The target here is a polyhydroxyalkanoic acid system family protein from Burkholderiales, possibly a single domain of it. The binder is a minibinder of 79 residues, built mostly from two helices. Nothing below was tested in a laboratory: the structures and every stated effect on binding come from a structure prediction model.

Target sequence: MPVLHIRRSHALGLDRARELAARWTAEAEARFGMRCSPQPGEGADIVRFQRSGVQGELRVAADCFSLEARLGLVLGAFAPRIQAEIEANLDQLLAGEAGLPPATP
Starting design: HEEEEEEEEEEEEEAKEELELLLLILEFASERAKKYIEIYRKRIKEGGGDRVDKIMLQYYKAYKNVLEEAKEEVKKMLQ

Co-folded model of the target and the binder:
């Protein structure tokens, strides 16, 4: 079973990181039919996400986002493409927060 | 072998749902590429575009083409 691991450092602090994570997960729910369950913590939040063929966790911390996603068999055949798109989306989200043009995907 | 038939039906339904998700992912990526194509076209049209802007425009146009081809392949798998 393919597992995606994606990590991006940032300097947003926890409150701002939570705001971005909420926007990101709301988009995933609206566009991709994902069910997202946030579990707040003292130094980091865990947002569990799932739908048919996908399950995983987004860790939201003051200085990074860490995503792990486990893919079903069909999506796993496209794992490099899926990872690239998640990375591009996260990079766009972080660049928009800094007011910078998006990085190349 | 009713259990085997039910497992095959669940696997086929999950595969279809996974392909549908993949199509949504590709559609979202293509929309993002289209937005950046429009941004760079505008920068170039208004006379402010530099060499980097032209390179980025060509990059996103090529990327969108690849995404549209991938979308068509996934749609065929769903037929």
């Amino acid at each position: 079973m393919p597992v995606l691991h994606i990590r991006r450092s940032h300097a947003l602090g926890l409150d701002r990181a939570r705001e971005l994570a909420a926007r990101w997960t709301a988009e995933a729910e609206a566009r991709f039919g994902m069910r997202c369950s946030p579990q707040p913590g003292e130094g980091a939040d865990i947002v569990r996400f799932q739908r048919s063929g996908v399950q995983g966790e987004l860790r939201v911390a003051a200085d990074c986002f860490s995503l792990e996603a486990r893919l079903g068999l069909v999506l796993g055949a496209f794992a490099p493409r899926i990872q690239a798109e998640i990375e591009a989306n996260l990079d766009q989200l972080l660049a928009g927060e800094a007011g910078l043009p998006p990085a190349t995907p | 072998h009713e259990e085997e038939e039910e497992e095959e039906e669940e696997e086929e339904e999950e595969a279809k749902e996974e392909l549908e998700l993949l199509l949504l992912i590709l559609e979202f990526a293509s929309e993002r590429a289209k937005k950046y194509i429009e941004i760079y076209r505008k920068r170039i049209k208004e006379g402010g575009g530099d060499r980097v802007d032209k390179i980025m425009l060509q990059y996103y146009k090529a990327y969108k083409n690849v995404l549209e081809e991938a979308k068509e392949e996934v749609k065929k798998m769903l037929q």

In the starting design, helix 1 of the binder did most of the work. Near its beginning, binder Glu17 bonded with target Arg51 and Ser52, while Glu18 reached the backbone of target Val74 and Leu75. Further along, Leu21, Leu24, Ile25 and Phe28 gathered around target Phe32, and Arg32 formed a salt bridge with target Glu85. Helix 2 added less: Tyr59 and Tyr63 rested against target Pro105, and Tyr63 also hydrogen-bonded to Glu85.

The first mutant carried E3S and A70L, and its interface with the target was predicted to be likely better than that of the starting design. Residue 3 lies in a loop with no lasting target contact, as either Glu or Ser. Residue 70, on helix 2, had none as Ala, and as Leu it lightly grazed target Phe78. The larger greasy side chain may suit that aromatic neighbor, though the contact was slim and the two substitutions were not separated. Both were carried forward.

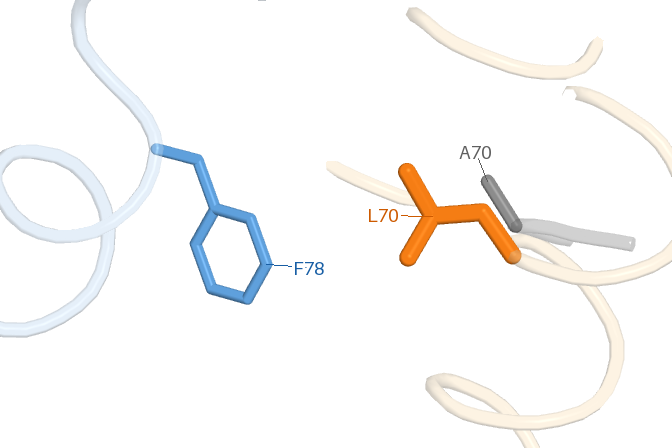
Close-up of A70L, with the old side chain in gray, the new one in orange and target Phe78 in blue. Only one of the repeated predictions is pictured each time, with dashes for its possible hydrogen bonds; the discussion ignores those that don't recur across predictions.

Next came E17M with E18D, both on helix 1: the pair was predicted to weaken binding to the target, and by a wide margin. Met17 kept its backbone hydrogen bond to target Arg51 but lost the side-chain bond to Ser52. Asp18 still touched Val74, but its hydrogen bonds to the backbone of Val74 and Leu75 were gone, along with its contacts to Gly53 and Gly72. Asp is shorter than Glu, which may be why it fell short. The best design so far stayed as it was.

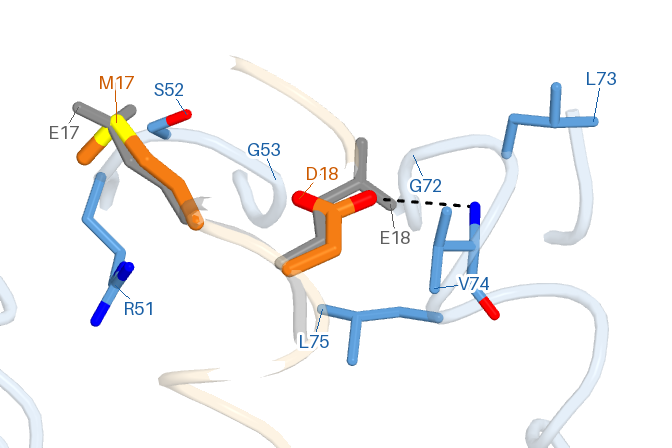
Close-up of E17M and E18D beside target residues Arg51 to Gly53 and Gly72 to Leu75.

Carrying L24R and F28W, the binder was probably no different from the best design so far, by the model's estimate. Arg24 stayed against target Phe32 and gained a hydrogen bond to the backbone of Arg31. Trp28 gave up Glu27 but kept Arg31, Phe32 and Asn89, adding Glu85 and Ile86. Elsewhere, Ile25 let go of Glu85 and Arg32 let go of Ala88. Trp is aromatic like Phe, which may explain why it could occupy the same patch. Neither substitution was kept.

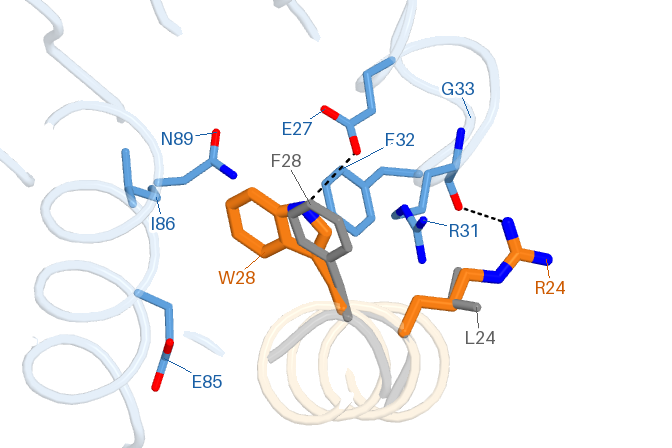
Close-up of L24R and F28W with target residues including Arg31, Phe32, Glu85 and Asn89.

It was A15G, Y59H and L67T whose consequences came next, and predicted binding improved. Residue 15 grazed target Val74 both before and after. Tyr59 had lost its steady hold on Pro105 in the best design so far, and His59 restored that contact. Leu67 had only brushed Glu85, whereas Thr67 hydrogen-bonded to target Arg81, plausibly because its side chain is polar and that of Leu is not. Arg32 lost its contacts with Ala88 and Gln92 along the way. Which change mattered most can't be told, and all three joined the best design so far.

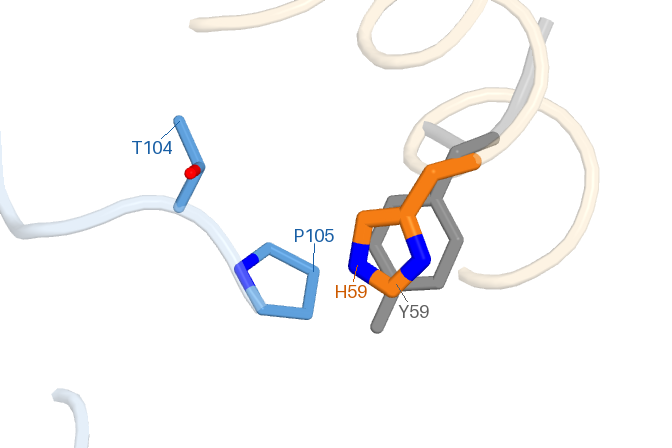
Close-up of Y59H beside target residues Thr104 and Pro105.

Engineered into that design, the A29R and E68Q substitutions were predicted to loosen binding to the target severely. Residue 68 had no lasting target contact in either form. Residue 29 sits on helix 1, where Ala had lightly touched target Arg81 and Glu85. Arg29 pressed against Glu85, while two helix 2 hydrogen bonds vanished, Tyr63 to Glu85 and Thr67 to Arg81. A bulky positive side chain near the target's own Arg81 may have disturbed this neighborhood. The design reverted to Ala29 and Glu68.

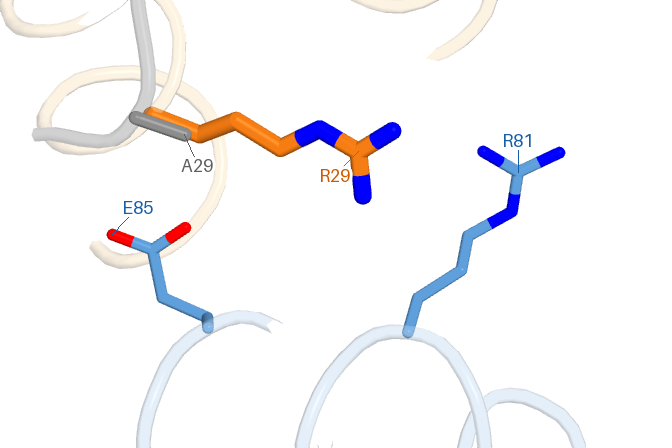
Close-up of A29R with target residues Arg81 and Glu85.

For the mutant with R32N, Y63K and T67L, we'd expect binding on par with that of the best design so far. Arg32 had held target Glu85 through a salt bridge; Asn32 instead hydrogen-bonded to Gln92. Lys63 replaced Tyr63's hydrogen bond to Glu85 with a salt bridge, and Leu67 rested on Arg81 without the hydrogen bond Thr had made. Negative Glu85 thus still had a positive partner, which may have balanced the exchange. None of the three was adopted.

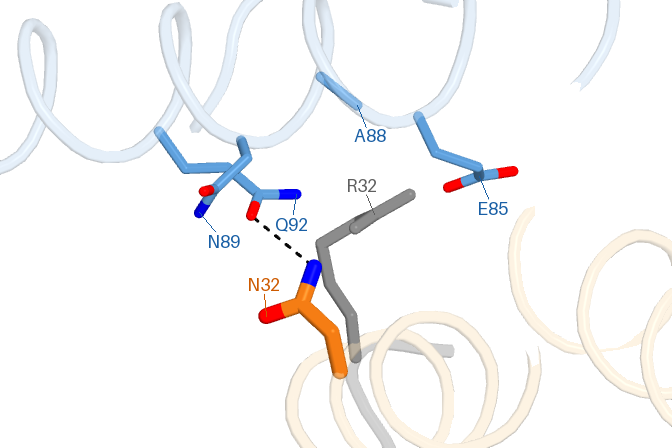
Close-up of R32N with target residues Glu85, Ala88, Asn89 and Gln92.

With A29R and Y36F, the predicted interface was likely worse than that of the best design so far, and the drop was large. Phe36, near the end of helix 1, stayed on target Pro102 and also touched Gln92. Arg29 again lay against Glu85, and the hydrogen bonds from Tyr63 and Thr67 were again missing. Since Phe36 kept its aromatic contact, the bulk and charge of Arg29 seem the likelier trouble, but A29R was never tried alone. Both substitutions were dropped.

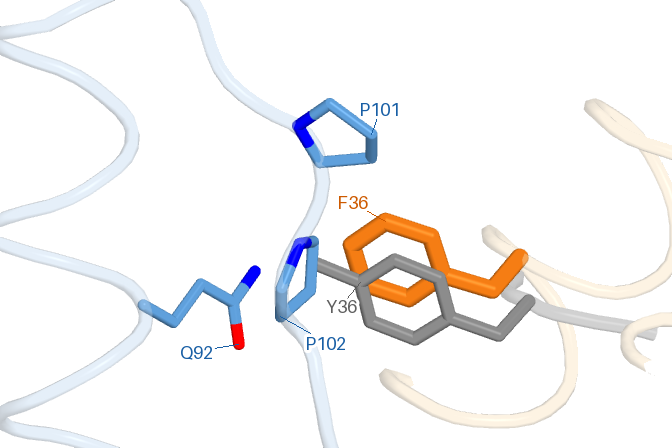
Close-up of Y36F with target residues Gln92, Pro101 and Pro102.

E18D, L21F and Y63W in the binder were together predicted to weaken binding to the target. Asp18 found a hydrogen bond to Ser52 but lost those to the backbone of Val74 and Leu75. Phe21 did more than Leu21, adding Val54 and Leu75 to its contacts with Phe32 and Arg51. Trp63 moved from Glu85 to Arg81, and Glu17 lost its backbone hydrogen bond to Arg51. The shorter reach of Asp could again be part of the cause, though three changes were in play. The best design so far was left alone.

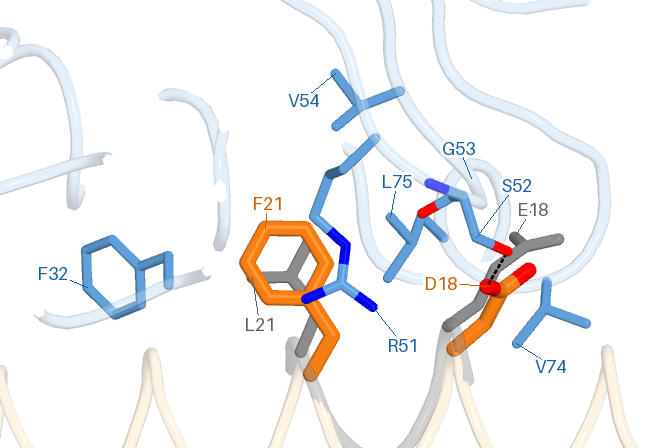
Close-up of E18D and L21F with target residues including Phe32, Arg51, Ser52, Val74 and Leu75.

Carrying G15A and Y63R, the binder was predicted to be probably no different from the best design so far. Ala15 grazed Val74 just as Gly15 had. Arg63 gave up the hydrogen bond to target Glu85 and settled on Pro105, while Arg32 gained contact with Ala88. Arg32 still held Glu85 by its salt bridge, so that acidic residue may not have needed a second partner. Neither change was kept.

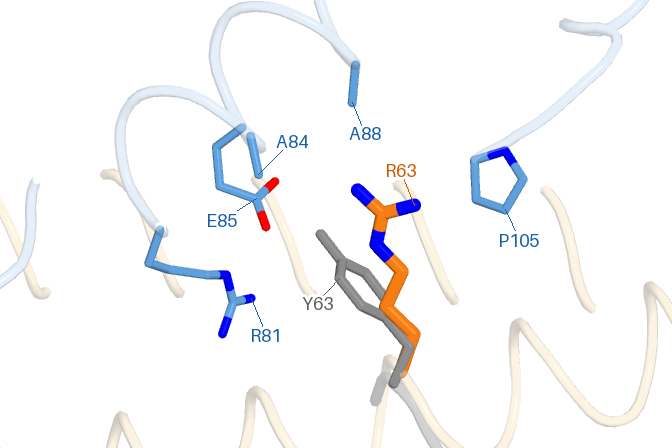
Close-up of Y63R with target residues including Arg81, Glu85, Ala88 and Pro105.

The consequences of I25R, F28W and V66W were reported next, and predicted binding worsened drastically. Ile25 had touched Phe32 and Glu85, Phe28 had covered Arg31, Phe32 and Asn89, and Val66 had grazed Arg81. The model could not place this mutant reliably, so its new contacts can't be read. Putting a charged Arg in place of greasy Ile25 is a plausible culprit, since F28W had been tolerated alongside L24R, but the trio was not separated. The earlier residues stayed.

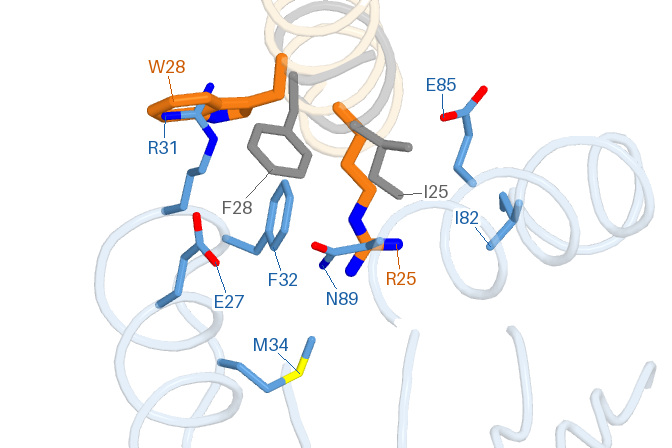
Close-up of I25R and F28W, laid onto the earlier design's pose, with target residues including Phe32, Ile82 and Glu85.

Engineered into the best design so far, E9T and E17S were predicted to roughly preserve binding to the target. Residue 9 made no lasting target contact in either form. Ser17 kept the backbone hydrogen bond to Arg51, and its side chain now bonded to Arg51 rather than Ser52. Ser is small but still polar, which may be enough here. The substitutions were not carried forward.

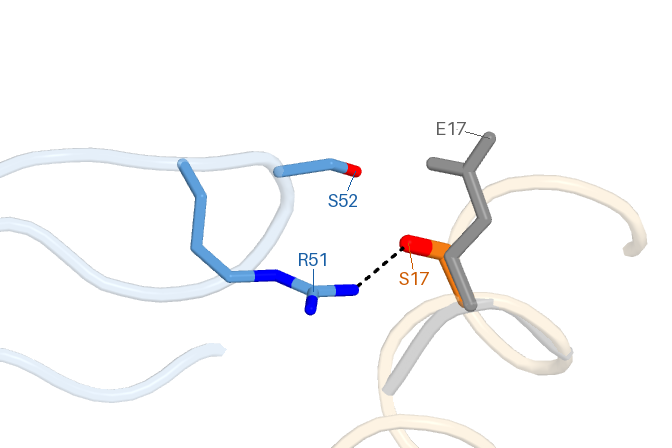
Close-up of E17S with target residues Arg51 and Ser52.

For the mutant with E14A, E18L and L21I, we'd expect binding to be far weaker than that of the best design so far. Glu14 had only brushed Ser52, while Glu18 had bonded to the backbone of Val74 and Leu75, and Leu21 had covered Phe32 and Arg51. No trustworthy placement emerged for the new side chains. One likely factor is that Leu18 has no polar group to replace Glu's hydrogen bonds. All three changes were discarded.

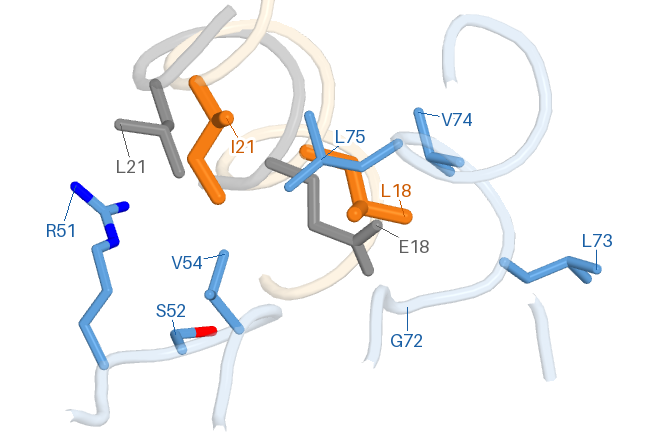
Close-up of E18L and L21I, laid onto the earlier design's pose, with target residues including Arg51, Ser52, Val74 and Leu75.

With E17Q, L21H and Y36I, the predicted interface was likely much worse than that of the best design so far. The old residues had held Arg51 and Ser52 (Glu17), Phe32 and Arg51 (Leu21), and Pro102 (Tyr36). Again the model gave no dependable position for the mutant. His21 is more polar than Leu, which may suit the greasy face of Phe32 poorly, but the loss can't be pinned on one change. The best design so far stood.

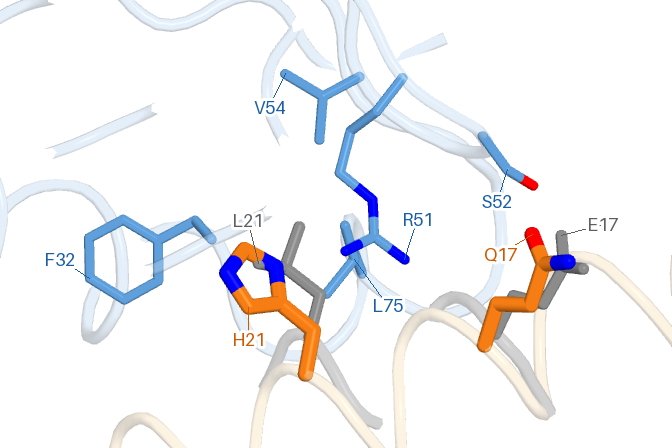
Close-up of E17Q and L21H, laid onto the earlier design's pose, with target residues including Phe32, Arg51 and Ser52.

E17D, E31L and L70S in the binder were predicted to leave binding to the target about as it was. Asp17 kept every contact Glu17 had made with Arg51 and Ser52, perhaps because it carries the same charge. Leu31 lost the salt bridge to target Arg31, and Ser70 no longer grazed Phe78, though it still brushed Arg81. Those losses cost little in the prediction. The design kept its earlier residues.

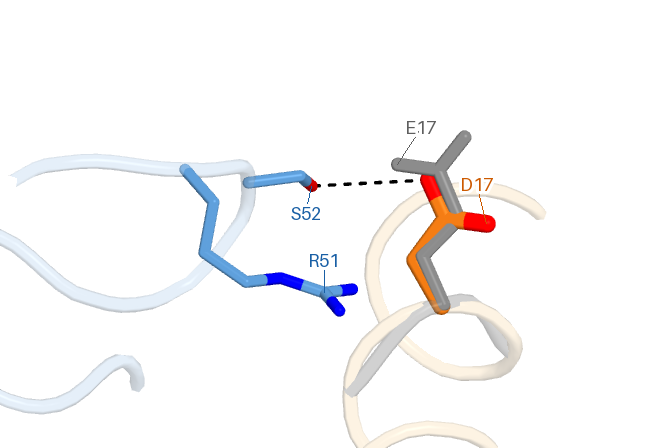
Close-up of E17D with target residues Arg51 and Ser52.

Carrying E18R, L19A and L24F, the binder was probably a far weaker one than the best design so far, according to the model. Glu18 had served the Val74 and Leu75 backbone, Leu19 had touched Val74, and Leu24 had covered Phe32. The mutant's pose was too uncertain to show what replaced them. Arg18 reverses the charge of Glu18 and Ala19 is smaller than Leu19, so either could have hurt. None was retained.

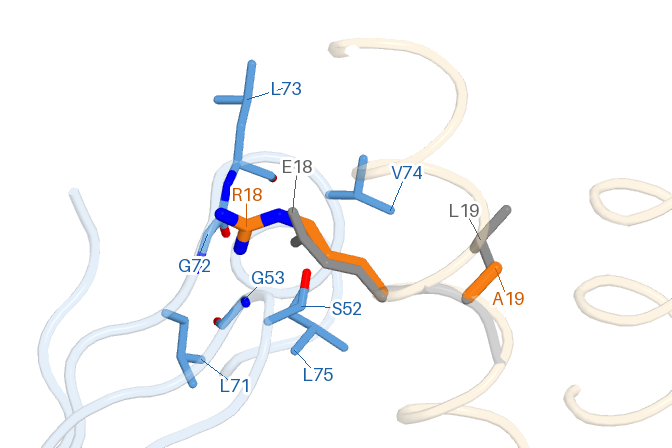
Close-up of E18R and L19A, laid onto the earlier design's pose, with target residues including Ser52, Gly53, Val74 and Leu75.

It was G15A and H59Y whose consequences came last, and predicted binding held about level. Ala15 grazed Val74 as before, and Tyr59 rested on target Pro105 just as His59 had. Both residues have flat aromatic rings, which may be what Pro105 accepts. The best design so far remained unchanged.

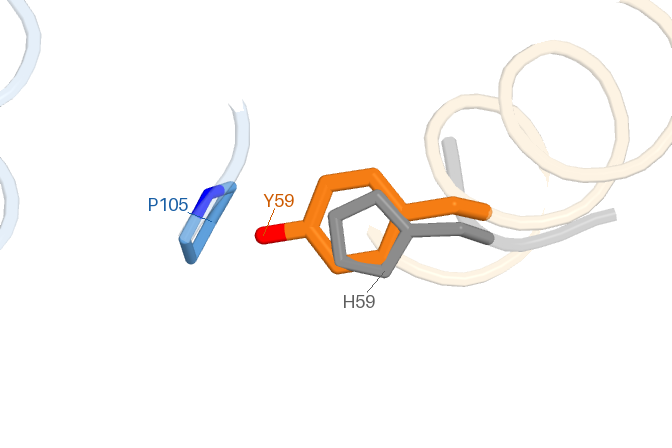
Close-up of H59Y with target residue Pro105.

The overall best was therefore the design with E3S, A15G, Y59H, L67T and A70L, predicted to bind better than the starting design.

Final design: HESEEEEEEEEEEEGKEELELLLLILEFASERAKKYIEIYRKRIKEGGGDRVDKIMLQHYKAYKNVTEELKEEVKKMLQ

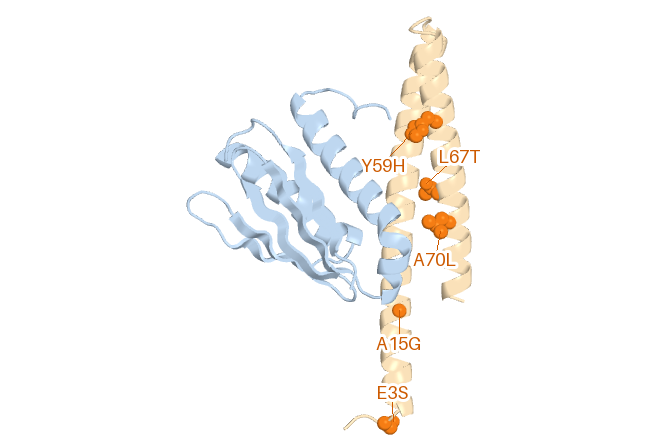
The whole final complex, with the target in pale blue, the binder in pale orange and the side chains that differ from the start as orange spheres.

Taken together, the predictions favor a binder whose first helix carries the interface. At position 18 they favor Glu, which reaches the backbone of target Val74 and Leu75; Asp, Leu and Arg there all appeared in weaker mutants, though always with other changes. Position 17 looked more forgiving, since Ser and Asp held level while Met and Gln appeared only in poor combinations.

Around target Phe32, the predictions favor greasy side chains at 21 and 25 and an aromatic one at 28, where Trp could stand in for Phe. Position 24 accepted Arg in one pairing. Position 29 is best kept small: Arg there accompanied two large losses. Near target Glu85, a positive charge at 32 or 63 seems useful, and an aromatic residue at 59 suits Pro105. Thr67 can bond with Arg81, but Leu held level in company, so its value remains uncertain, as does that of Leu70. Above all, the predictions advise against disturbing Glu18 or crowding Ala29.